# Recognizing a charged and aromatic site on a DUF6883 protein

Lysine and arginine pose a double problem for a binder, because each carries a positive charge at the end of a hydrocarbon stalk. The site considered here, on a bacterial DUF6883 domain-containing protein, mixes these side chains with tyrosines, aliphatic residues and a few acids.

Target sequence: MYSIISTQNSCHEPMAFLAQDAIIAEEKLTKYLLVPLPKDDKSKFLARAGYTLDNWQQLEQDLRTQVLTQPAEQIEITRYGQKYAIRACLRGINGVELNILTIWIVANNTTKFVTLVPDQGGNL

Starting minibinder, 74 residues: QKKRIEKKFRKLEKMAESDDPATRREFIYYFIELLDELEEIGFDKKIIREAREYIFLDGDPQRKEFRRLFKAFQ

Backbone model:
Amino acid sequence: MYSIISTQNSCHEPMAFLAQDAIIAEEKLTKYLLVPLPKDDKSKFLARAGYTLDNWQQLEQDLRTQVLTQPAEQIEITRYGQKYAIRACLRGINGVELNILTIWIVANNTTKFVTLVPDQGGNL
Amino acid sequence: QKKRIEKKFRKLEKMAESDDPATRREFIYYFIELLDELEEIGFDKKIIREAREYIFLDGDPQRKEFRRLFKAFQ
């Protein structure tokens, strides 16, 4: 009986694939990631790849198809569930590629997108 | 400076109690501004990071994260 196909990142940390039906909240994209903020602004970074409020649906789709499909690294348990990280190269609307670290939480058989940051290559 | 920041916490506390959608949007906006200000003065980085990560999971995390932050400030 075969139940799971794992990506082999063999010696370092637990790797898993998260549910493809993960919730990527519209408000996370339209009220946080793609909104200019005085600090912790992610909108300028995402705009380098062509993402704006006008095309937020494409960002959701690209996170789902390019990022959520990659192996996830288990990080820590939190008060809202088990946190996972996915490092990925996100190719945007204009063809520019962004190196990102995305954070996801799993609880009660539900996976939810938490945030993304530029991937500086540091440890989790 | 602590008294000014406490006033902002008290305003947000009232907004967090509302179920009005426009007030909830204003709450999120001003909560993010408060987080920025607290980070600038060197407040607890872990609490700030977690608040930024969790506030859009659903309505309850928004209120819960605000209360955690306010408790830590007091």
């Amino acid at each position: 009986m075969y139940s799971i196909i794992s990506t082999q990142n063999s010696c370092h940390e637990p790797m898993a694939f998260l549910a493809q039906d993960a919730i990527i909240a519209e408000e996370k994209l339209t009220k946080y990631l793609l909104v200019p903020l005085p600090k912790d602004d992610k909108s300028k970074f995402l705009a380098r790849a062509g993402y704006t409020l006008d095309n937020w649906q494409q960002l959701e789709q690209d996170l789902r198809t390019q990022v959520l499909t990659q192996p996830a690294e288990q990080i820590e348990i939190t008060r809202y569930g088990q946190k996972y990280a996915i490092r990925a190269c996100l190719r945007g609307i204009n063809g520019v590629e962004l190196n990102i670290l995305t954070i996801w939480i799993v609880a009660n058989n539900t996976t939810k997108f938490v945030t993304l940051v530029p991937d500086q290559g540091g440890n989790l | 400076q602590k008294k000014r920041i406490e006033k902002k916490f008290r305003k947000l506390e009232k907004m967090a109690e509302s179920d009005d959608p426009a007030t909830r949007r204003e709450f999120i906006y001003y909560f993010i501004e408060l987080l920025d200000e607290l980070e600038e003065i060197g407040f607890d980085k872990k609490i700030i990071r977690e608040a930024r990560e969790y506030i859009f999971l659903d309505g309850d995390p928004q209120r819960k994260e605000f209360r955690r932050l306010f408790k830590a400030f007091q």

All structures and binding effects described here are predictions, not experimental findings. Mutations are always in the binder, and each mutant is compared with the working design, the best so far.

## Helix 3 and its neighbours

E50Y+Y54I replaces Glu50, salt-bridged to target Arg79, and Tyr54, which lies against target Arg79, Tyr80 and Ile105. The model estimates that binding is greatly diminished. No reliable pose emerges, plausibly because a charge pair and a broad aromatic contact disappear together.

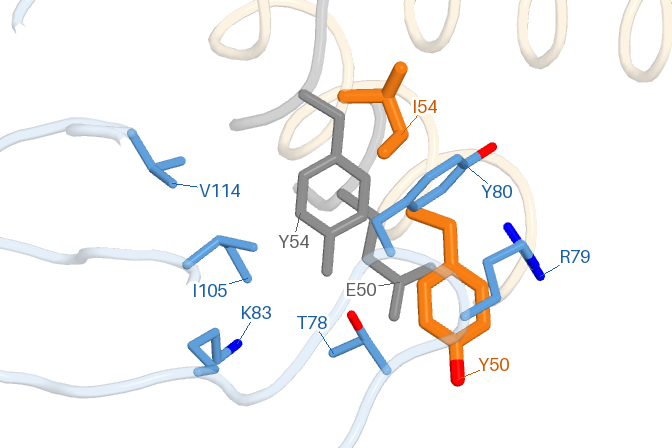
E50Y+Y54I near target Arg79, Tyr80 and Ile105, with old side chains gray, new ones orange and target residues blue. Throughout, dashed lines are the polar contacts of just the one model drawn; the text follows the consensus of the predictions, so the two can differ.

R25I+R52P changes Arg25, which has no lasting target contact, and Arg52, which grazes target Lys28 and Tyr32. The prediction: a worse binder. Its placement is uncertain, but proline lacks a backbone NH and may disrupt helix 3.

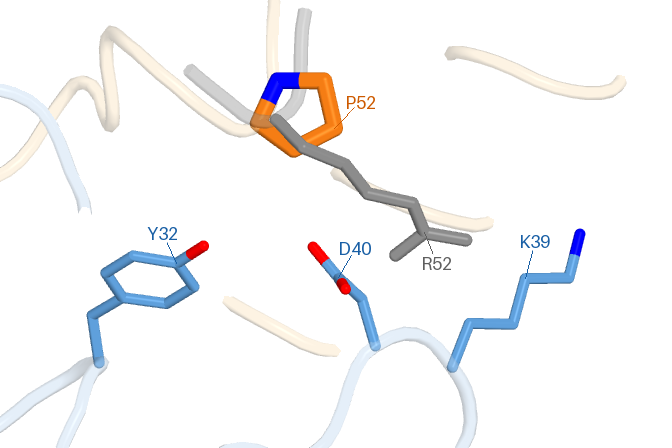
R52P near target Tyr32, Lys39 and Asp40.

R52K+P61D+E65N alters Arg52 and two residues resting on target Tyr80: Pro61 and Glu65, the latter also hydrogen-bonded to it and paired with target Arg79. As a result, predicted affinity is lost. The pose is unresolved, though neutral Asn65 cannot preserve the salt bridge, a possible cause.

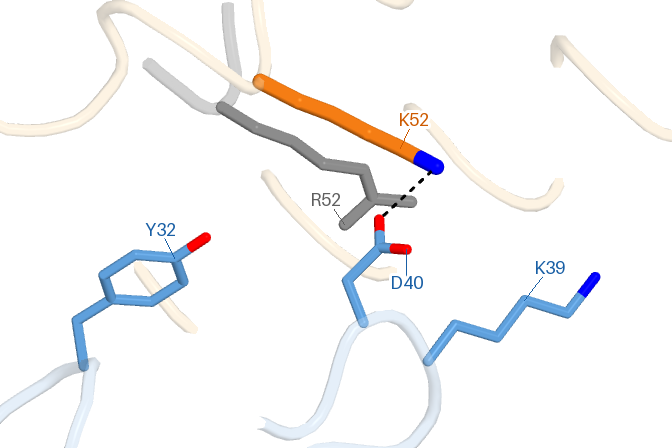
R52K near target Tyr32, Lys39 and Asp40.

Y54L+F56L removes the rings of Tyr54 and of Phe56, which lies along target Glu27, Lys28 and Lys31. In the model, this mutant seems to bind less strongly than the working design. No dependable geometry results; leucines may cover the long target side chains less well than flat rings.

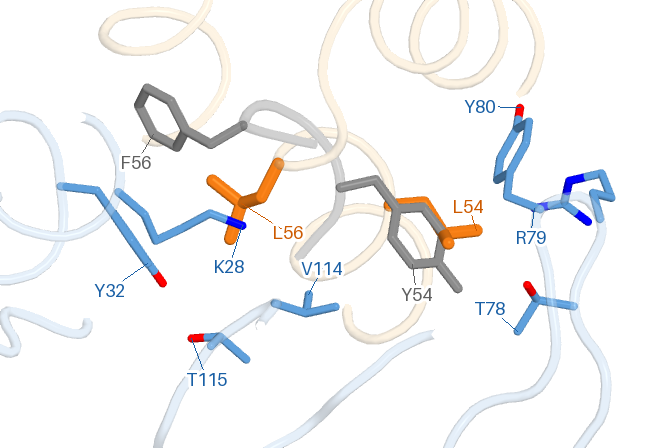
Y54L+F56L near target Lys28, Arg79 and Tyr80.

Y54L+L57M repeats the Tyr54 mutation and changes Leu57, which touches target Tyr80 and Lys112. Checked in silico, it looks like a large downgrade. Again the binder finds no clear placement. Suspicion falls on the shared Y54L, although neither mutant isolates it.

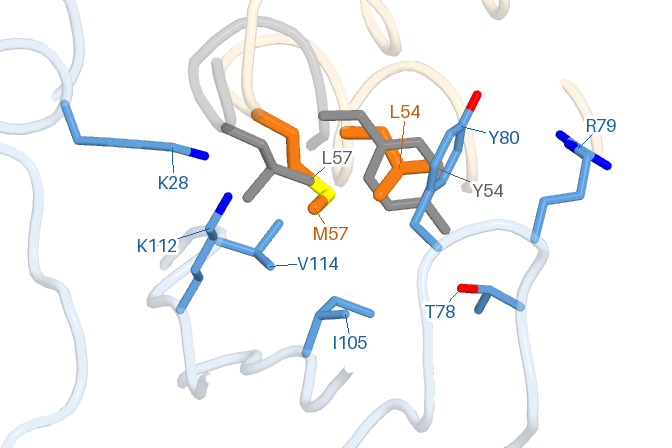
Y54L+L57M near target Tyr80, Ile105 and Lys112.

## Around target Arg79 and Tyr80

K2R+I5L+P61A changes Lys2 and Ile5, both without steady target contacts, and Pro61 beside target Tyr80. The model estimates a large boost in binding, and this becomes the working design. Ala61 still touches that ring, while Arg2 and Leu5 stay off the interface. Contacts do not explain the gain; alanine may suit helix 4 better, but the helix 1 mutations could also contribute.

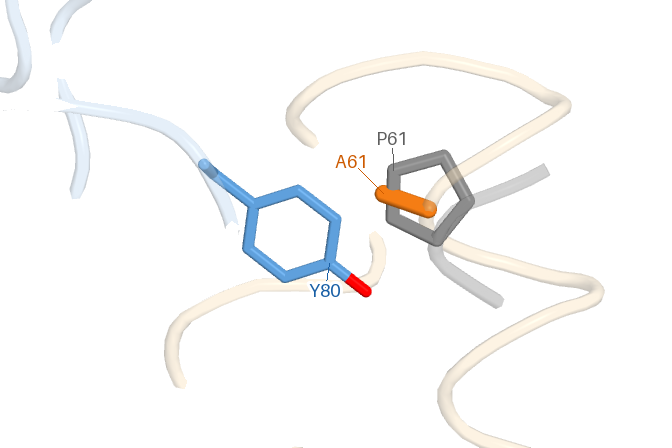
P61A beside target Tyr80.

E50R+R68P alters two neighbours of target Arg79: its partner Glu50, and Arg68, which leans on it despite their like charges. The computed verdict: a worse binder. Neither new residue holds a target contact, and binder Tyr54 leaves Arg79. A new bridge from binder Arg49 to target Asp40 apparently cannot offset the charge reversal and a proline within helix 4.

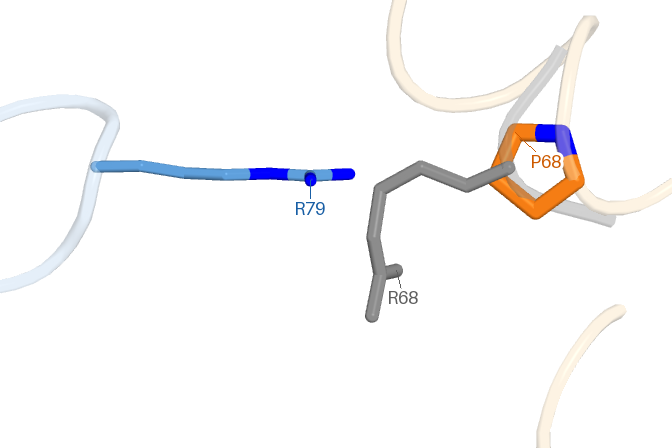
R68P beside target Arg79.

Y29E+K64E replaces Tyr29, which has no stable target partner, and Lys64, which rests on target Tyr80. Predicted affinity is gained as a result, and both mutations are kept. Glu29 forms a salt bridge with target Lys31, while Glu64 retains the ring contact. A more negative binder probably complements this basic surface.

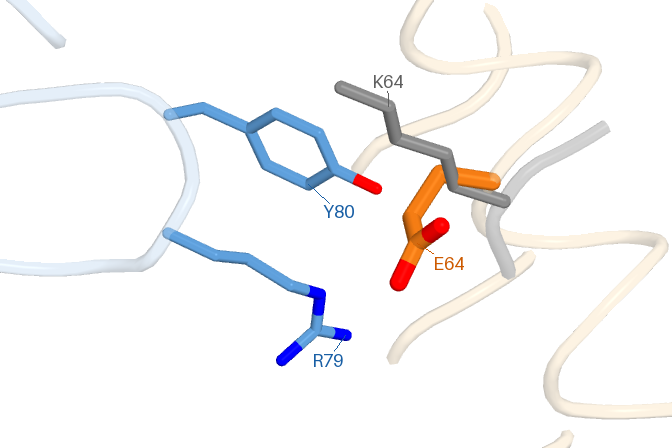
K64E near target Arg79 and Tyr80.

## The target's Pro38 loop and the binder's Leu57 loop

E39S+K45E changes Glu39, which touches target Lys39, and Lys45, whose positive charge sits near that same lysine. The modelled mutant seems to bind more strongly and becomes the working design. Glu45 now lies against Lys39, binder Asp36, Ser39 and Glu40 meet target Pro38, and binder Arg52 reaches target Leu37. Relieved repulsion and a closer fit may outweigh the polar links lost to target Lys31 and Lys83.

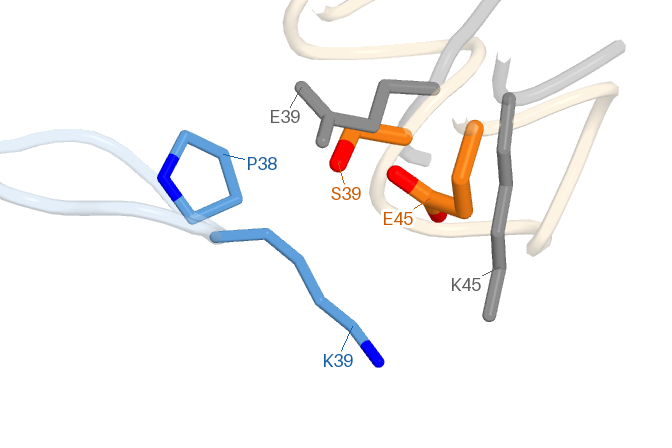
E39S+K45E near target Pro38 and Lys39.

D36N+L57K+R68P alters Asp36 on target Pro38, Arg68 on target Arg79, and Leu57, which spans target Tyr80 and Lys112 and makes a backbone hydrogen bond with the latter. In silico, this looks like a severe downgrade. Asn36 keeps its contact and Lys57 its hydrogen bond, but Lys57 leaves Tyr80 and Pro68 scarcely reaches Arg79. Lost hydrophobic cover and a distorted helix are both plausible causes.

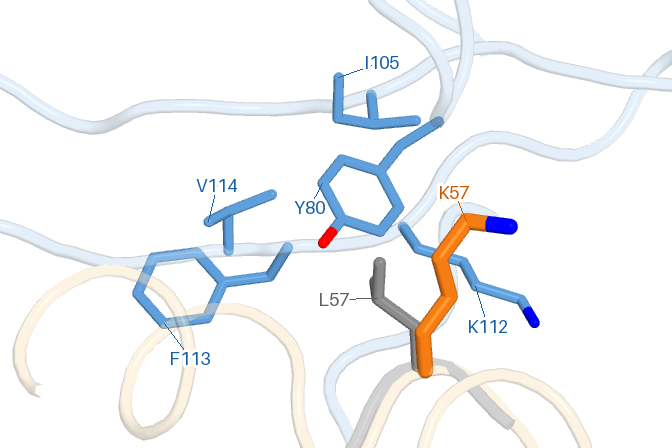
L57K near target Tyr80 and Lys112.

L57I+A61K changes the same leucine and Ala61, also on target Tyr80. The model estimates diminished binding. Ile57 trades Tyr80 for target Val114, Lys61 brings positive charge near target Lys112, and binder Tyr54 loses target Arg79 and Ile105. Altered branching and repulsion may together unsettle the central packing.

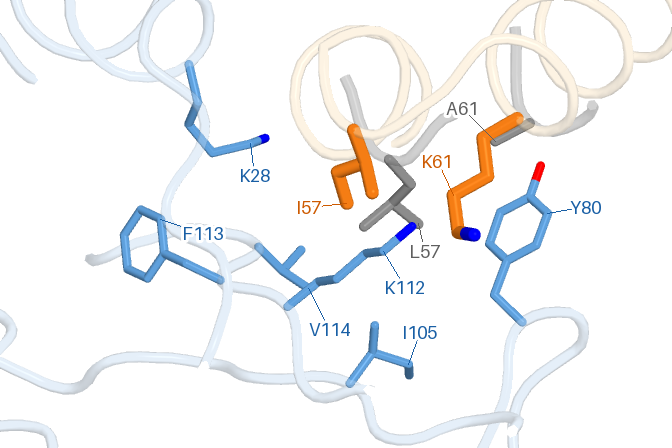
L57I+A61K near target Tyr80, Lys112 and Val114.

D36Y+E65D enlarges Asp36, on target Pro38, and shortens Glu65, which links target Arg79 and Tyr80. The prediction: a poorer binder. Tyr36 stays on the proline, but Asp65 keeps only the hydrogen bond to Tyr80. Binder Glu64 takes over the Arg79 bridge, while binder Asp58 loses its own to target Lys112. Glutamate's extra reach probably matters at position 65.

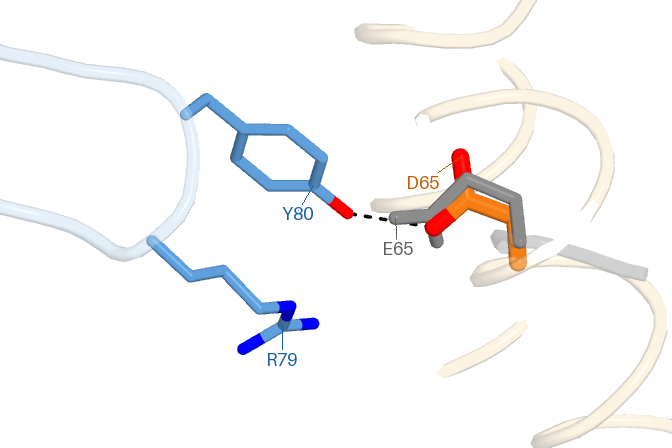
E65D near target Arg79 and Tyr80.

D36N+S39E+E64S changes Asp36 and Ser39, both on target Pro38, and Glu64 on target Tyr80. As a result, computed affinity falls. Ser64 hydrogen-bonds to the tyrosine and salt bridges return elsewhere, but Asn36 and Glu39 both leave the proline. Fit against this loop may count for more than added polar links.

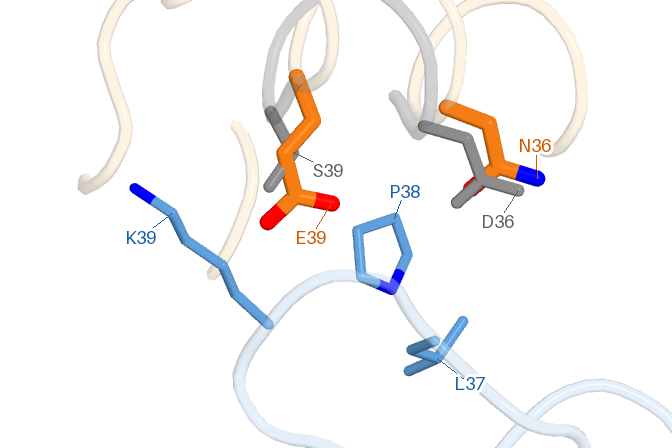
D36N+S39E near target Leu37, Pro38 and Lys39.

## The end of helix 3

E53L+Y54I+E64W replaces Glu53, which has a backbone hydrogen bond with target Lys28 and touches target Thr115, along with Tyr54 and Glu64, both on target Tyr80. This mutant seems, by prediction, to bind far less strongly. The binder sits differently: Leu53 meets target Tyr80 and Ile105, Ile54 disengages, and Trp64 lands by target Glu27, Lys28 and Tyr32. Extra hydrophobicity apparently cannot replace the original fit.

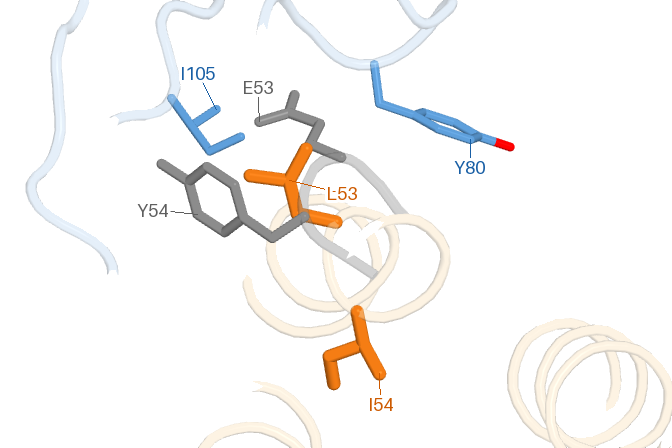
E53L+Y54I near target Tyr80 and Ile105, with the old binder laid onto the new pose.

R52D+Y54I removes Arg52 from target Tyr32 and Leu37, and Tyr54 from target Arg79, Tyr80, Ile105 and Val114. Checked computationally, it looks like a major downgrade. There is no trustworthy pose, but the smaller side chains presumably leave both patches poorly covered.

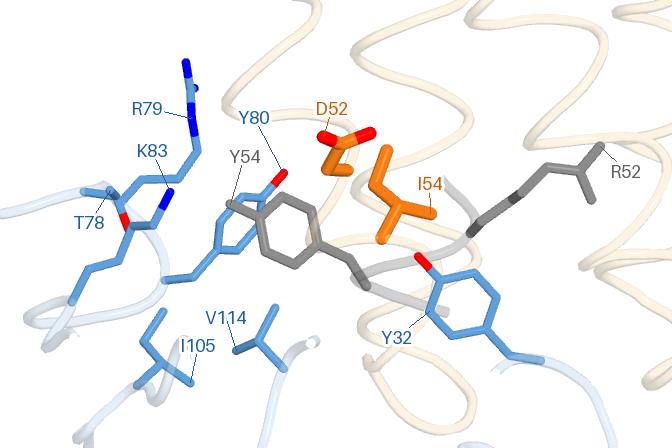
R52D+Y54I near target Tyr32, Arg79, Tyr80 and Ile105.

E40F+E53Q neutralizes Glu40, on target Pro38, and Glu53, by target Lys28 and Thr115. The model estimates essentially unchanged binding, and the working design stands. Phe40 makes no persistent contact, while Gln53 preserves both of glutamate's. Neither charge appears essential, and a backbone hydrogen bond would not require one.

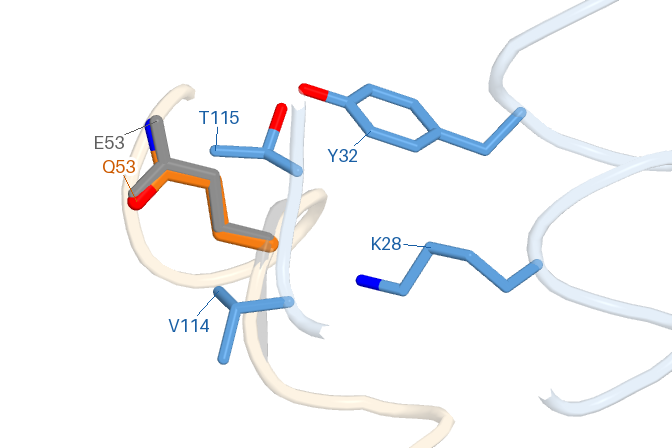
E53Q near target Lys28 and Thr115.

## The target surface from Glu27 to Asp40

D19N+D36N+S39E changes Asp19, which lacks a steady target contact, with Asp36 and Ser39 on target Pro38. The modelled result: a worse binder. Asn36 holds the proline, but Glu39, against target Lys39, also approaches target Asp40, which loses its bridge to binder Arg49. Binder Glu40 and Arg52 lose loop contacts too, suggesting that serine fits here more easily than glutamate.

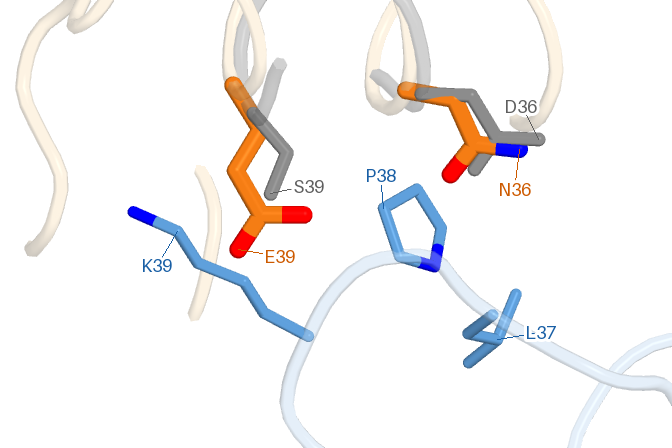
D36N+S39E beside target Leu37, Pro38 and Lys39.

R52N+R68D replaces Arg52, on target Tyr32 and Leu37, and Arg68, next to target Arg79. Predicted affinity is lost as a result. Asp68 forms a salt bridge with Arg79, and Asn52 keeps Tyr32 and adds a backbone hydrogen bond with target Lys28. However, binder Asp36, Ser39 and Glu40 all leave target Pro38, which may cost more than the new pairing returns.

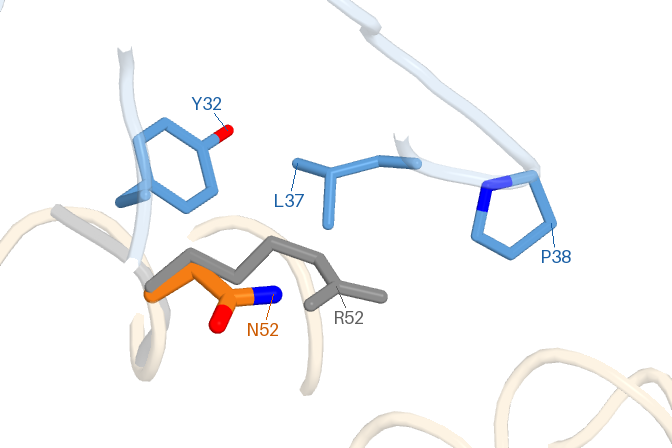
R52N near target Tyr32, Leu37 and Pro38.

I28E+E64G changes Ile28, which brushes target Lys31, and Glu64 on target Tyr80. In silico it looks like a wash, and it is not kept. Glu28 pairs with Lys31 but nears target Glu27, while Gly64 almost loses the tyrosine. Gains and losses may cancel, or each may be small.

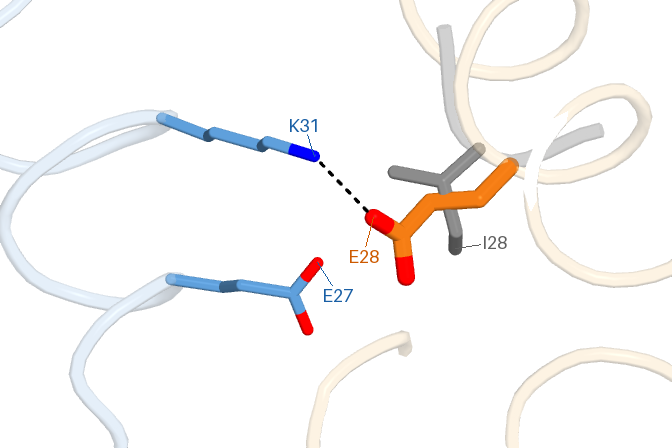
I28E near target Glu27 and Lys31.

## The interface as a whole

The best design carries K2R+I5L+Y29E+E39S+K45E+P61A+K64E and is predicted to bind far better than the start, in a well-defined pose.

Final sequence: QRKRLEKKFRKLEKMAESDDPATRREFIEYFIELLDELSEIGFDEKIIREAREYIFLDGDAQREEFRRLFKAFQ

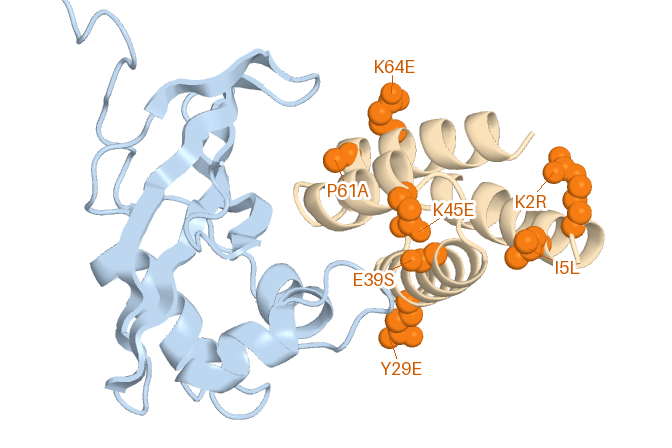
The final complex, with the target pale blue, the binder pale orange and side chains that differ from the start as orange spheres.

The predictions favor an aromatic and aliphatic centre on the binder: Tyr54 against target Arg79, Tyr80, Ile105 and Val114, Phe56 along target Glu27, Lys28 and Lys31, and Leu57 between target Tyr80 and Lys112. Around it they favor matched charges, with binder Glu50 and Glu65 reaching target Arg79, Asp58 facing target Lys112, and Arg49 facing target Asp40. Toward the target's Pro38 loop, they favor keeping binder Asp36 and the long Arg52, with a small residue at 39 and an acid at 45. Alanine suits binder position 61, while 40, 53 and 64 tolerate some change.

Because the mutations come in groups, these single-position preferences remain inferences. On that footing, the predictions argue against an aliphatic residue at binder position 54, proline at 52 or 68, added positive charge beside target Lys112, and new salt bridges that come at the expense of packing on target Pro38.